# Designing an antibody Fv against a Vibrio monooxygenase

Our target is an antibiotic biosynthesis monooxygenase from Vibrio.

Target sequence: MTTLYVTAGLVLSSERPRQEVLAAMRQLTQATLTEPGCVSFEFLAHHADPSRFTLWERWDSEAALDAHYHKAHTRAYLSQGWTRIESLHKHYSLTSPEA

Starting Fv, with heavy chain (HC) and light chain (LC) each numbered sequentially: VH: QVQLKESGPGLVQPSQTLSLTCTVSGFSLTSYGVNWVRQATGRGLEWMGGVQLDGSTGYNSALKSRLTITRDTSKSQVFLKMHSLQSEDTATYYCARAELMLSPYFQRFDAWGQGTTVTVSS VL: DIQMTQSPASLSASLGETVTIECRASEDDGAFVAWYQQKPGKSPQLLIYNDKILHTGVPSRFSGSGSGTQYSLKINSLQSEDVASYFCQHASHKTTTFGGGTKLELK

The two are predicted to dock like this:
């Protein structure tokens, strides 16, 4: 099995206070880390731009990631329009058994 | 300026293969997906299929057996090939850019081409 | 595949009225609904995504609501530029499906 790495570039897309978006990100993170097949899931704030974030994810499989998109906590986050994607990339590690 | 433009033959014969090109500008095919949607005159919209930013594809199950969508990211082009055309394939064909929220499955078509009309007649 | 049943197929209304267009998904698979406007002779344009979020530049007189299998688009205070066909869209993890459309005309 090959770990799936996902990197997403995000930008704030809500007029609500940034602190509310951060709280939503923390709630999504805590719930997502309990999902089967979630290896890691972390929002990272950018040094130079407080409106931008990077989301680092690792999943056991494409199927685990697909299931994540349909979880209630993921839908709750998406329904509020907190952020939008500026970039999305899927990777395998160069040191992965996949090589 | 985001733009999509469909091109291809306007008239084709039954049983032939349709080949359409969507040429895009103002965005990268590695950052956005592109989908094909068709509309018969006076009718609704029918999603045909698309290619995502990571190169993966999805197809309408009713068309999947005769439909192939590919892309050339270096030329900013997305291609549609559909075999075994019939008269009910007469429609305007659109390509549309897919913008993503957190998931490639929750896509929205935020920019559309002008469409190209394809008539299938003997 | 998810089926989207959209109603009514056509609708006549007067300027300033509030109109509602409905969509029903054949099942709830956890996906979102989007709405598109297509003016006569033009390409579709995105109005609403993720059930209720207005796309950039869309007037606030448009609103979306719904959950599960039942969704609606509401137009408050109808304007003449709102004469168009409206389509709902349901995305699943494998496919996306449009509703049959609603043609909106002025009385």
């Amino acid at each position: 099995m090959t770990t799936l790495y996902v990197t997403a570039g995000l930008v704030l897309s809500s007029e609500r206070p940034r602190q509310e978006v951060l709280a939503a990100m923390r709630q999504l993170t805590q719930a997502t880390l309990t999902e089967p097949g979630c290896v890691s899931f972390e929002f990272l704030a950018h040094h130079a731009d407080p409106s931008r974030f990077t989301l680092w994810e690792r999943w056991d499989s494409e199927a685990a990631l697909d299931a994540h998109y349909h979880k209630a906590h993921t839908r709750a986050y998406l329904s509020q329009g907190w952020t939008r994607i500026e970039s999305l990339h899927k990777h395998y590690s160069l040191t992965s058994p996949e090589a | 300026q985001v733009q999509l433009k469909e091109s291809g033959p306007g008239l084709v014969q039954p049983s032939q293969t349709l080949s359409l090109t969507c040429t895009v500008s103002g965005f990268s095919l590695t950052s956005y997906g592109v989908n094909w949607v068709r509309q018969a005159t006076g009718r609704g919209l029918e999603w045909m299929g698309g290619v995502q930013l990571d190169g993966s594809t999805g197809y309408n199950s009713a068309l999947k057996s005769r439909l192939t969508i590919t892309r050339d990211t270096s030329k900013s082009q997305v291609f549609l090939k559909m075999h075994s055309l019939q008269s009910e394939d007469t429609a305007t064909y659109y390509c549309a850019r897919a913008e993503l929220m957190l998931s490639p499955y929750f896509q929205r078509f935020d920019a559309w081409g002008q469409g190209t009309t394809v008539t299938v007649s003997s | 595949d998810i089926q989207m049943t959209q109603s009514p197929a056509s609708l006549s209304a007067s300027l300033g009225e509030t109109v509602t267009i409905e969509c029903r998904a054949s099942e709830d698979d956890g996906a979102f609904v989007a709405w598109y406007q297509q003016k006569p002779g033009k390409s579709p344009q995105l109005l609403i995504y993720n059930d209720k979020i207005l796309h950039t530049g869309v007037p606030s007189r448009f609103s979306g609501s719904g959950s599960g299998t039942q969704y609606s688009l509401k137009i408050n205070s109808l304007q003449s530029e709102d004469v168009a066909s409206y389509f709902c869209q349901h995305a699943s993890h494998k496919t996306t499906t449009f509703g049959g459309g609603t043609k909106l005309e002025l009385k």

Every structure and outcome here is a computed prediction, untested by experiment.

## HC Y105R + LC A31W

We begin by replacing Tyr105 in CDR-H3 with arginine and Ala31 in CDR-L1 with tryptophan. Our reference, the best design so far, is the starting Fv, which has no reliable placement on the target and so no contacts to report.

The variant ranks lower. It also lacks a reliable placement, leaving us no structural explanation.

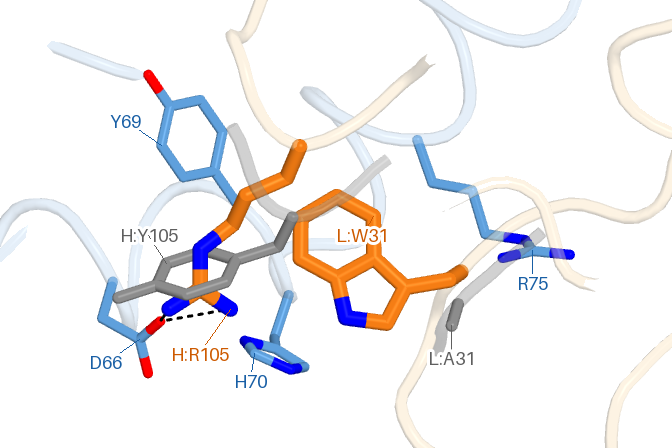
HC Y105R + LC A31W with target Asp66, Tyr69, His70 and Arg75; close-ups show old side chains in gray, new ones in orange and target residues in blue. In every panel, a dashed line is a polar contact in that particular model; the discussion ignores those that don't recur across predictions.

## LC K52L

Next, Lys52 in CDR-L2, with no known partner, trades its positive charge for a hydrophobic leucine.

Predicted binding is weaker. The binding mode remains uncertain, so we cannot say why.

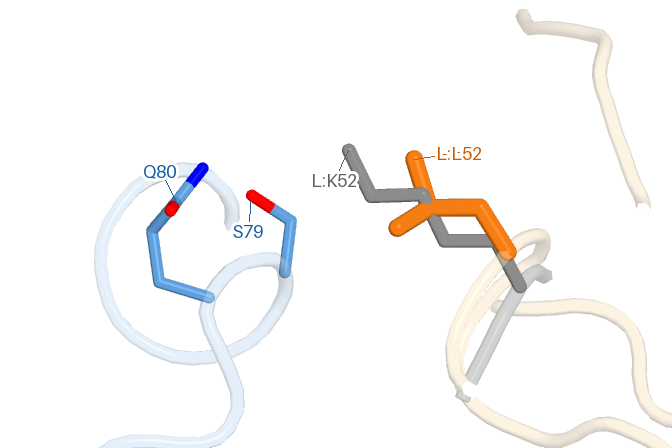
LC K52L with target Ser79 and Gln80.

## HC Y105K + LC G30M + LC F32Y

Here HC Tyr105 becomes lysine, while in CDR-L1 Gly30 becomes methionine and Phe32 gains a hydroxyl. None of the original residues has a contact we can trust.

The combination is predicted to be harmful. The Fv still does not settle on the target, and we cannot single out a cause.

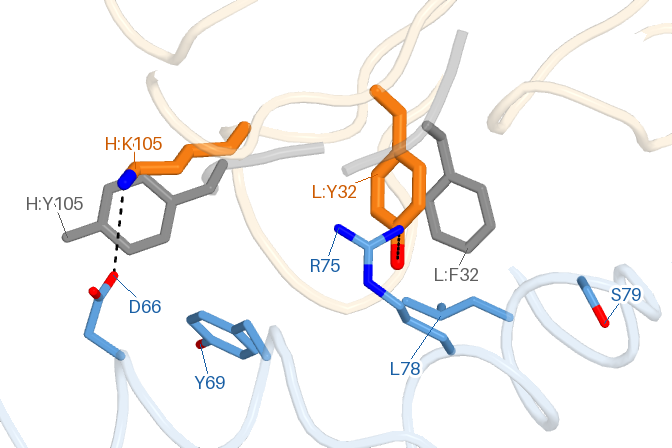
LC F32Y + HC Y105K with target Asp66, Tyr69, Arg75, Leu78 and Ser79.

## HC D54W + HC L100V

Now Asp54 in CDR-H2 becomes a bulky tryptophan and Leu100 in CDR-H3 shortens to valine, again with no established contacts to start from.

This pair ranks lower, with no dependable interface to explain it. We keep the starting Fv.

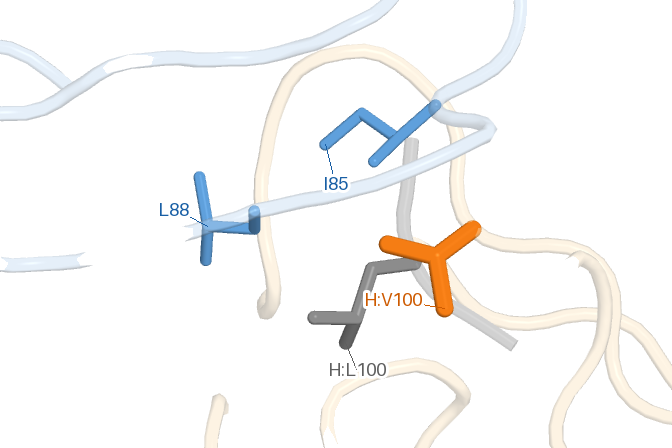
HC L100V with target Ile85 and Leu88.

## HC Y32F + HC L100S + LC I53R

In this variant, Tyr32 in CDR-H1 loses its hydroxyl, HC Leu100 becomes a small, polar serine, and Ile53 in CDR-L2 becomes arginine. The old residues have no defined partners.

Predicted binding is far stronger, and all three mutations enter the reference. We now have a credible complex. HC Phe32 rests against target Arg84, and HC Ser100 forms a backbone-to-backbone hydrogen bond with Ile85 in the same target strand. LC Arg53 lies against target Gln80 and hydrogen-bonds to its backbone.

Serine may let CDR-H3 approach the strand in a way that leucine and valine do not, but these mutations arrive together and none can claim the credit.

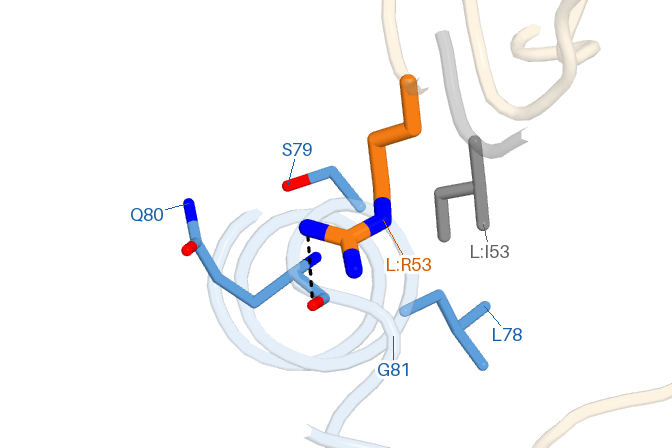
LC I53R with target Leu78, Ser79, Gln80 and Gly81.

## HC S103N + HC F106I + LC H93S

These three positions surround a helical face of the target. HC Ser103 touches its Tyr69, HC Phe106 covers Tyr69 and Leu78, and His93 in CDR-L3 meets Asp66, Tyr69 and His70.

The mutations are predicted to weaken binding greatly. HC Asn103 still touches Tyr69, but HC Ile106 keeps only Leu78, and LC Ser93 has no lasting contact. Elsewhere, HC Met101 picks up target Gly81 while HC Leu53 loses Ile85. Removing the rings around Tyr69 probably costs valuable packing.

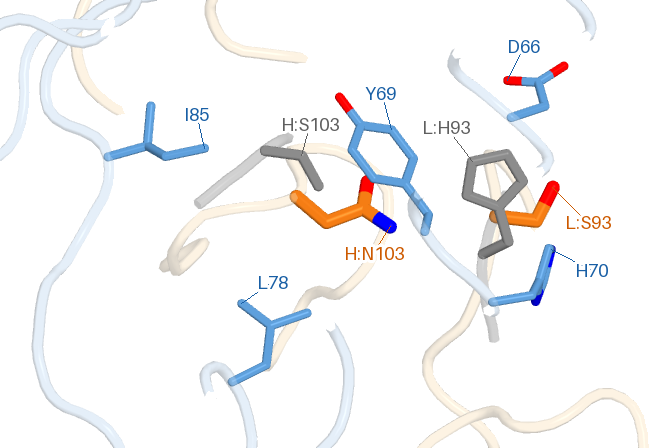
HC S103N + LC H93S with target Asp66, Tyr69, His70, Leu78 and Ile85.

## LC A31G

This mutation removes just the methyl group of LC Ala31, which grazes target Arg75.

It is predicted to be helpful, and we carry it forward. Gly31 makes no persistent contact in this model, so contacts do not explain the gain. Perhaps glycine's flexibility lets CDR-L1 sit more comfortably beside the helix.

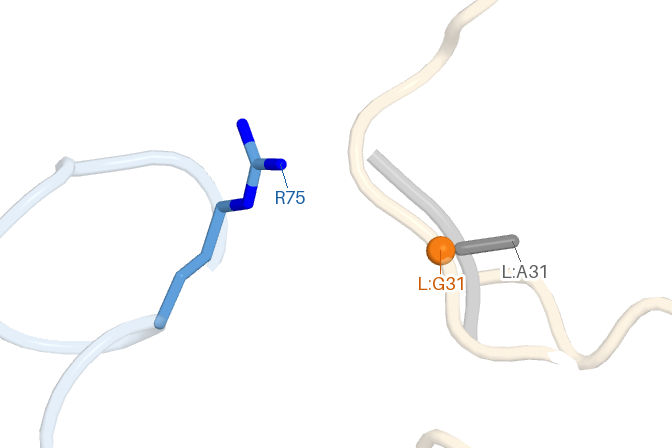
LC A31G with target Arg75.

## HC T57K + HC Y105K

Now we introduce two lysines. HC Thr57 has no regular partner, while HC Tyr105 lies against target Tyr69.

The variant ranks far lower. HC Lys57 finds no partner either, and HC Lys105 leaves Tyr69 and only brushes Asp66. HC Leu102 also loses target Phe43 and Leu55, and LC Lys94 loses its salt bridge to Asp66. The tyrosine may help hold CDR-H3 in place, which fits every variant with a positive charge at HC 105 ranking lower, though none isolates that change.

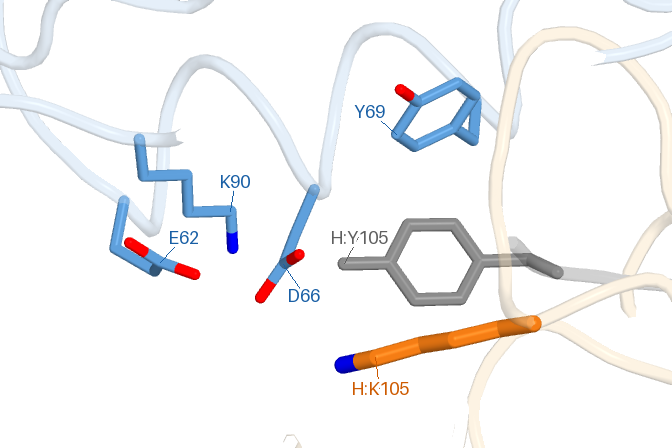
HC Y105K with target Glu62, Asp66, Tyr69 and Lys90.

## HC M101F + HC L102T + LC F32E

HC Met101 touches target Leu78, and its backbone hydrogen-bonds to Thr83 and Ile85. HC Leu102 reaches into a hydrophobic pocket of target Leu10, Phe43, Leu55, Tyr77 and Leu78. LC Phe32 covers Leu78 and Ser79.

Changing all three is predicted to be very harmful, and the Fv no longer has a reliable placement. Threonine probably underfills the pocket, and glutamate would put a charge against Leu78. The rigid ring at HC 101 may contribute too.

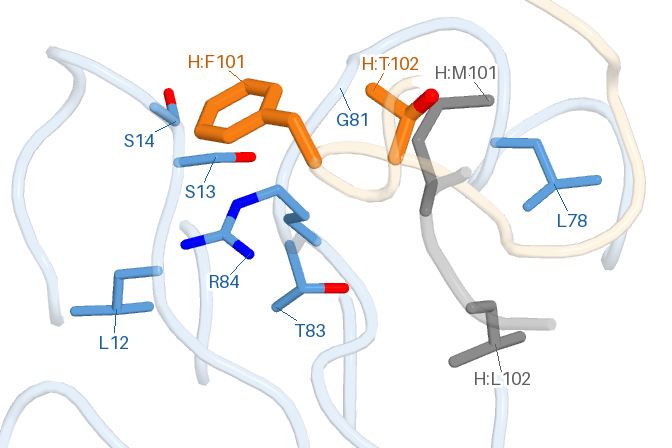
HC L102T + HC M101F, overlaid on the earlier design's pose, with target Leu12, Ser13, Leu78, Gly81, Thr83 and Arg84.

## HC L53F + HC F106N

Leu53 in CDR-H2 lies along the target strand at Ile85, Ser87 and Leu88, and HC Phe106 contacts Tyr69 and Leu78. We enlarge the first and make the second small and polar.

Predicted binding is much weaker, and the binding mode becomes uncertain. Phenylalanine may crowd the strand, and asparagine is probably a poor cover for a hydrophobic patch. Both replacements of HC Phe106 come with large losses, although always alongside other mutations.

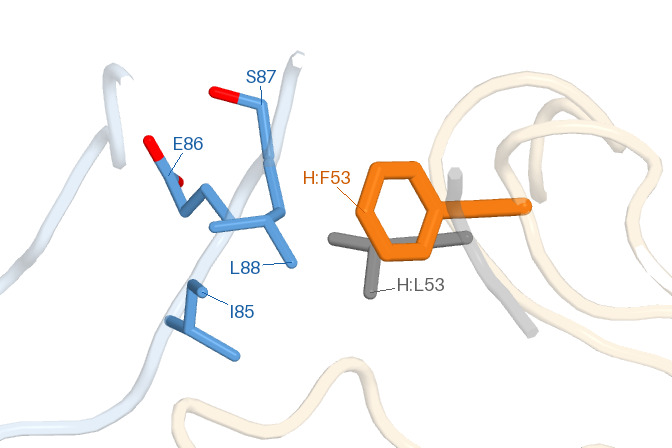
HC L53F with target Ile85, Glu86, Ser87 and Leu88.

## LC D28E + LC F32L + LC R53F

Turning to the light chain, Asp28 has no consistent contact, Phe32 sits on target Leu78 and Ser79, and Arg53 both touches Gln80 and bonds to its backbone.

This set is predicted to be harmless, ranking about level with the reference, which we keep. LC Glu28 remains unengaged, LC Leu32 preserves the phenylalanine's contacts, and LC Phe53 touches Gln80 without the hydrogen bond. Unless opposing effects cancel, packing seems to be enough at LC 32 and 53.

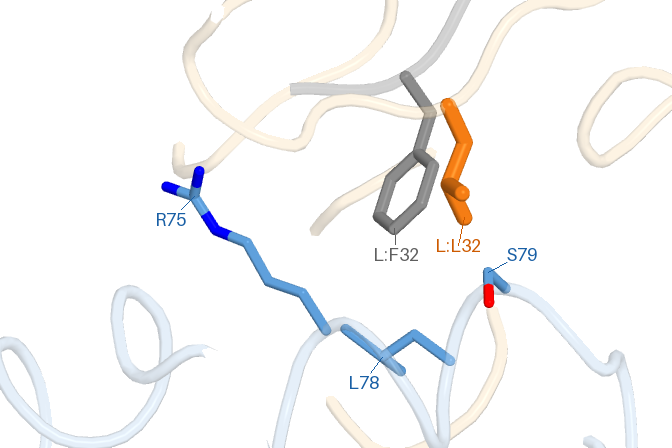
LC F32L with target Arg75, Leu78 and Ser79.

## HC L102F

We return to HC Leu102, in its pocket of target Leu10, Phe43, Leu55, Tyr77 and Leu78, and try phenylalanine alone.

The mutation is predicted to weaken binding. The ring reaches target Leu28, Tyr69 and Thr74 and keeps the other partners except Phe43. Touching more residues need not mean fitting better: the pocket seems to suit leucine's size and branched shape.

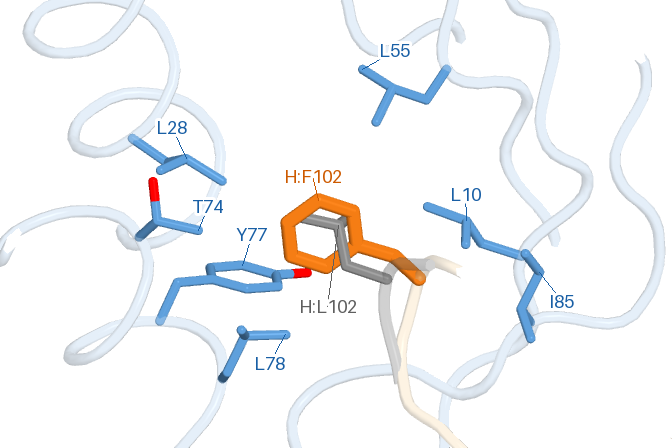
HC L102F with target Leu10, Leu28, Leu55, Thr74, Tyr77, Leu78 and Ile85.

## HC E99V + HC M101H

HC Glu99 rests against target Arg84 and forms a salt bridge with it. HC Met101 touches Leu78 while its backbone bonds to Thr83 and Ile85.

The pair ranks higher and becomes the reference. HC Val99 keeps the packing on Arg84 without the salt bridge. HC His101 retains the backbone bonds, trades Leu78 for Gly81, and adds a side-chain hydrogen bond to the backbone of Thr83. That bond, which neither methionine nor phenylalanine would provide, may help secure the loop. Valine's preference for extended backbones could also contribute.

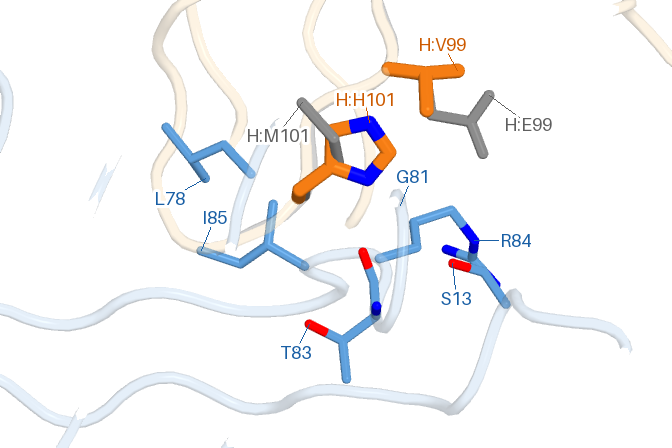
HC M101H + HC E99V with target Ser13, Leu78, Gly81, Thr83, Arg84 and Ile85.

## HC F32P

Here proline replaces HC Phe32, whose ring lies against target Arg84.

Predicted binding is far weaker. Proline makes no stable contact, HC Val99 also loses Arg84, and LC Asp51 loses its salt bridge to target Arg75. Removing the ring and constraining the CDR-H1 backbone probably unsettles the wider interface.

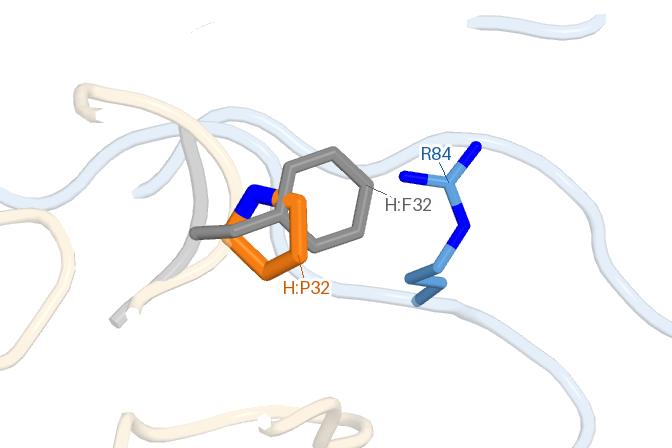
HC F32P with target Arg84.

## HC H101M + LC G31A + LC H55Y

This variant combines two reversions with a CDR-L2 mutation. HC His101 touches target Gly81 and bonds to Thr83 and Ile85. The backbone of LC Gly31 now hydrogen-bonds to target Arg75, while LC His55 has no regular partner.

The variant ranks lower. HC Met101 returns to Leu78 and keeps its backbone bonds, but the side-chain bond to Thr83 is gone. LC Ala31 keeps the Arg75 bond, LC Tyr55 stays unengaged, and LC Asp51 loses its salt bridge to Arg75. This fits a preference for histidine at HC 101 and glycine at LC 31, without separating their effects.

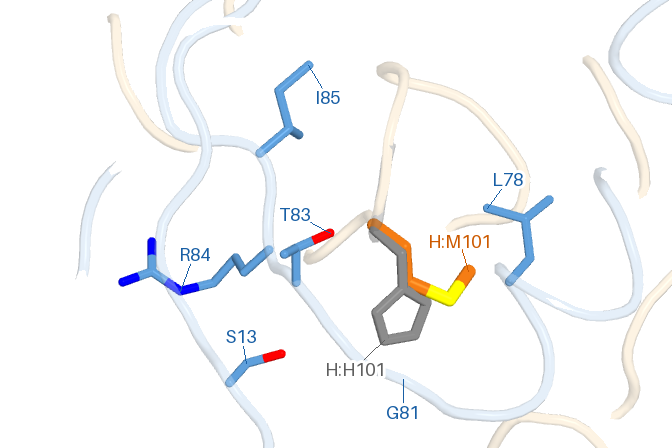
HC H101M with target Ser13, Leu78, Gly81, Thr83, Arg84 and Ile85.

## The resulting Fv and what the target favors

Our best design carries HC Y32F + HC E99V + HC L100S + HC M101H + LC A31G + LC I53R. It ranks far higher than the starting Fv and has a confidently predicted interface.

Final sequence: VH: QVQLKESGPGLVQPSQTLSLTCTVSGFSLTSFGVNWVRQATGRGLEWMGGVQLDGSTGYNSALKSRLTITRDTSKSQVFLKMHSLQSEDTATYYCARAVSHLSPYFQRFDAWGQGTTVTVSS VL: DIQMTQSPASLSASLGETVTIECRASEDDGGFVAWYQQKPGKSPQLLIYNDKRLHTGVPSRFSGSGSGTQYSLKINSLQSEDVASYFCQHASHKTTTFGGGTKLELK

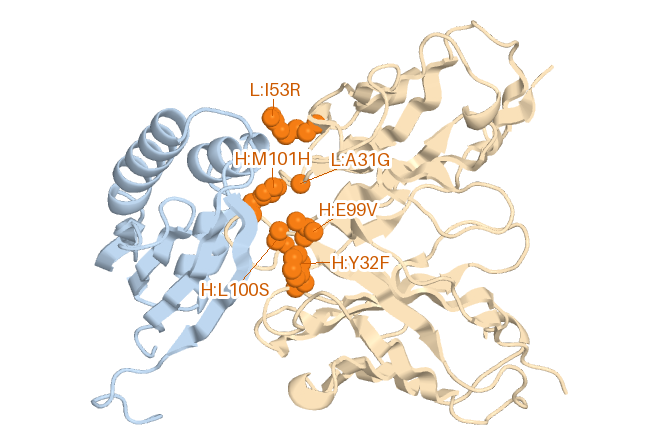
The whole final complex, with the target in pale blue, the binder in pale orange and side chains that differ from the start as orange spheres.

The predictions favor a CDR-H3 that pairs with the target strand at Thr83 to Ile85, using a small serine at HC 100 and a hydrogen-bonding histidine at HC 101, and then places HC Leu102 in the hydrophobic pocket. Along that strand, HC Phe32 and Val99 pack against Arg84, where a salt bridge appears dispensable, and HC Leu53 covers Ile85 to Ser87.

On the helical side, they favor rings at HC 105, HC 106 and LC 93 around target Tyr69, a hydrophobic residue at LC 32 over Leu78, and glycine at LC 31 beside Arg75. LC 53 seems to accept arginine or phenylalanine against Gln80. LC Asp51 and Lys94 supply complementary charges for target Arg75 and Asp66, though neither is varied here.

The clearest things to avoid, each tested alone, are proline at HC 32 and phenylalanine at HC 102. More tentatively, the predictions disfavor positive charge at HC 105, a bulkier residue at HC 53, and polar replacements for the side chains that cover target Leu78.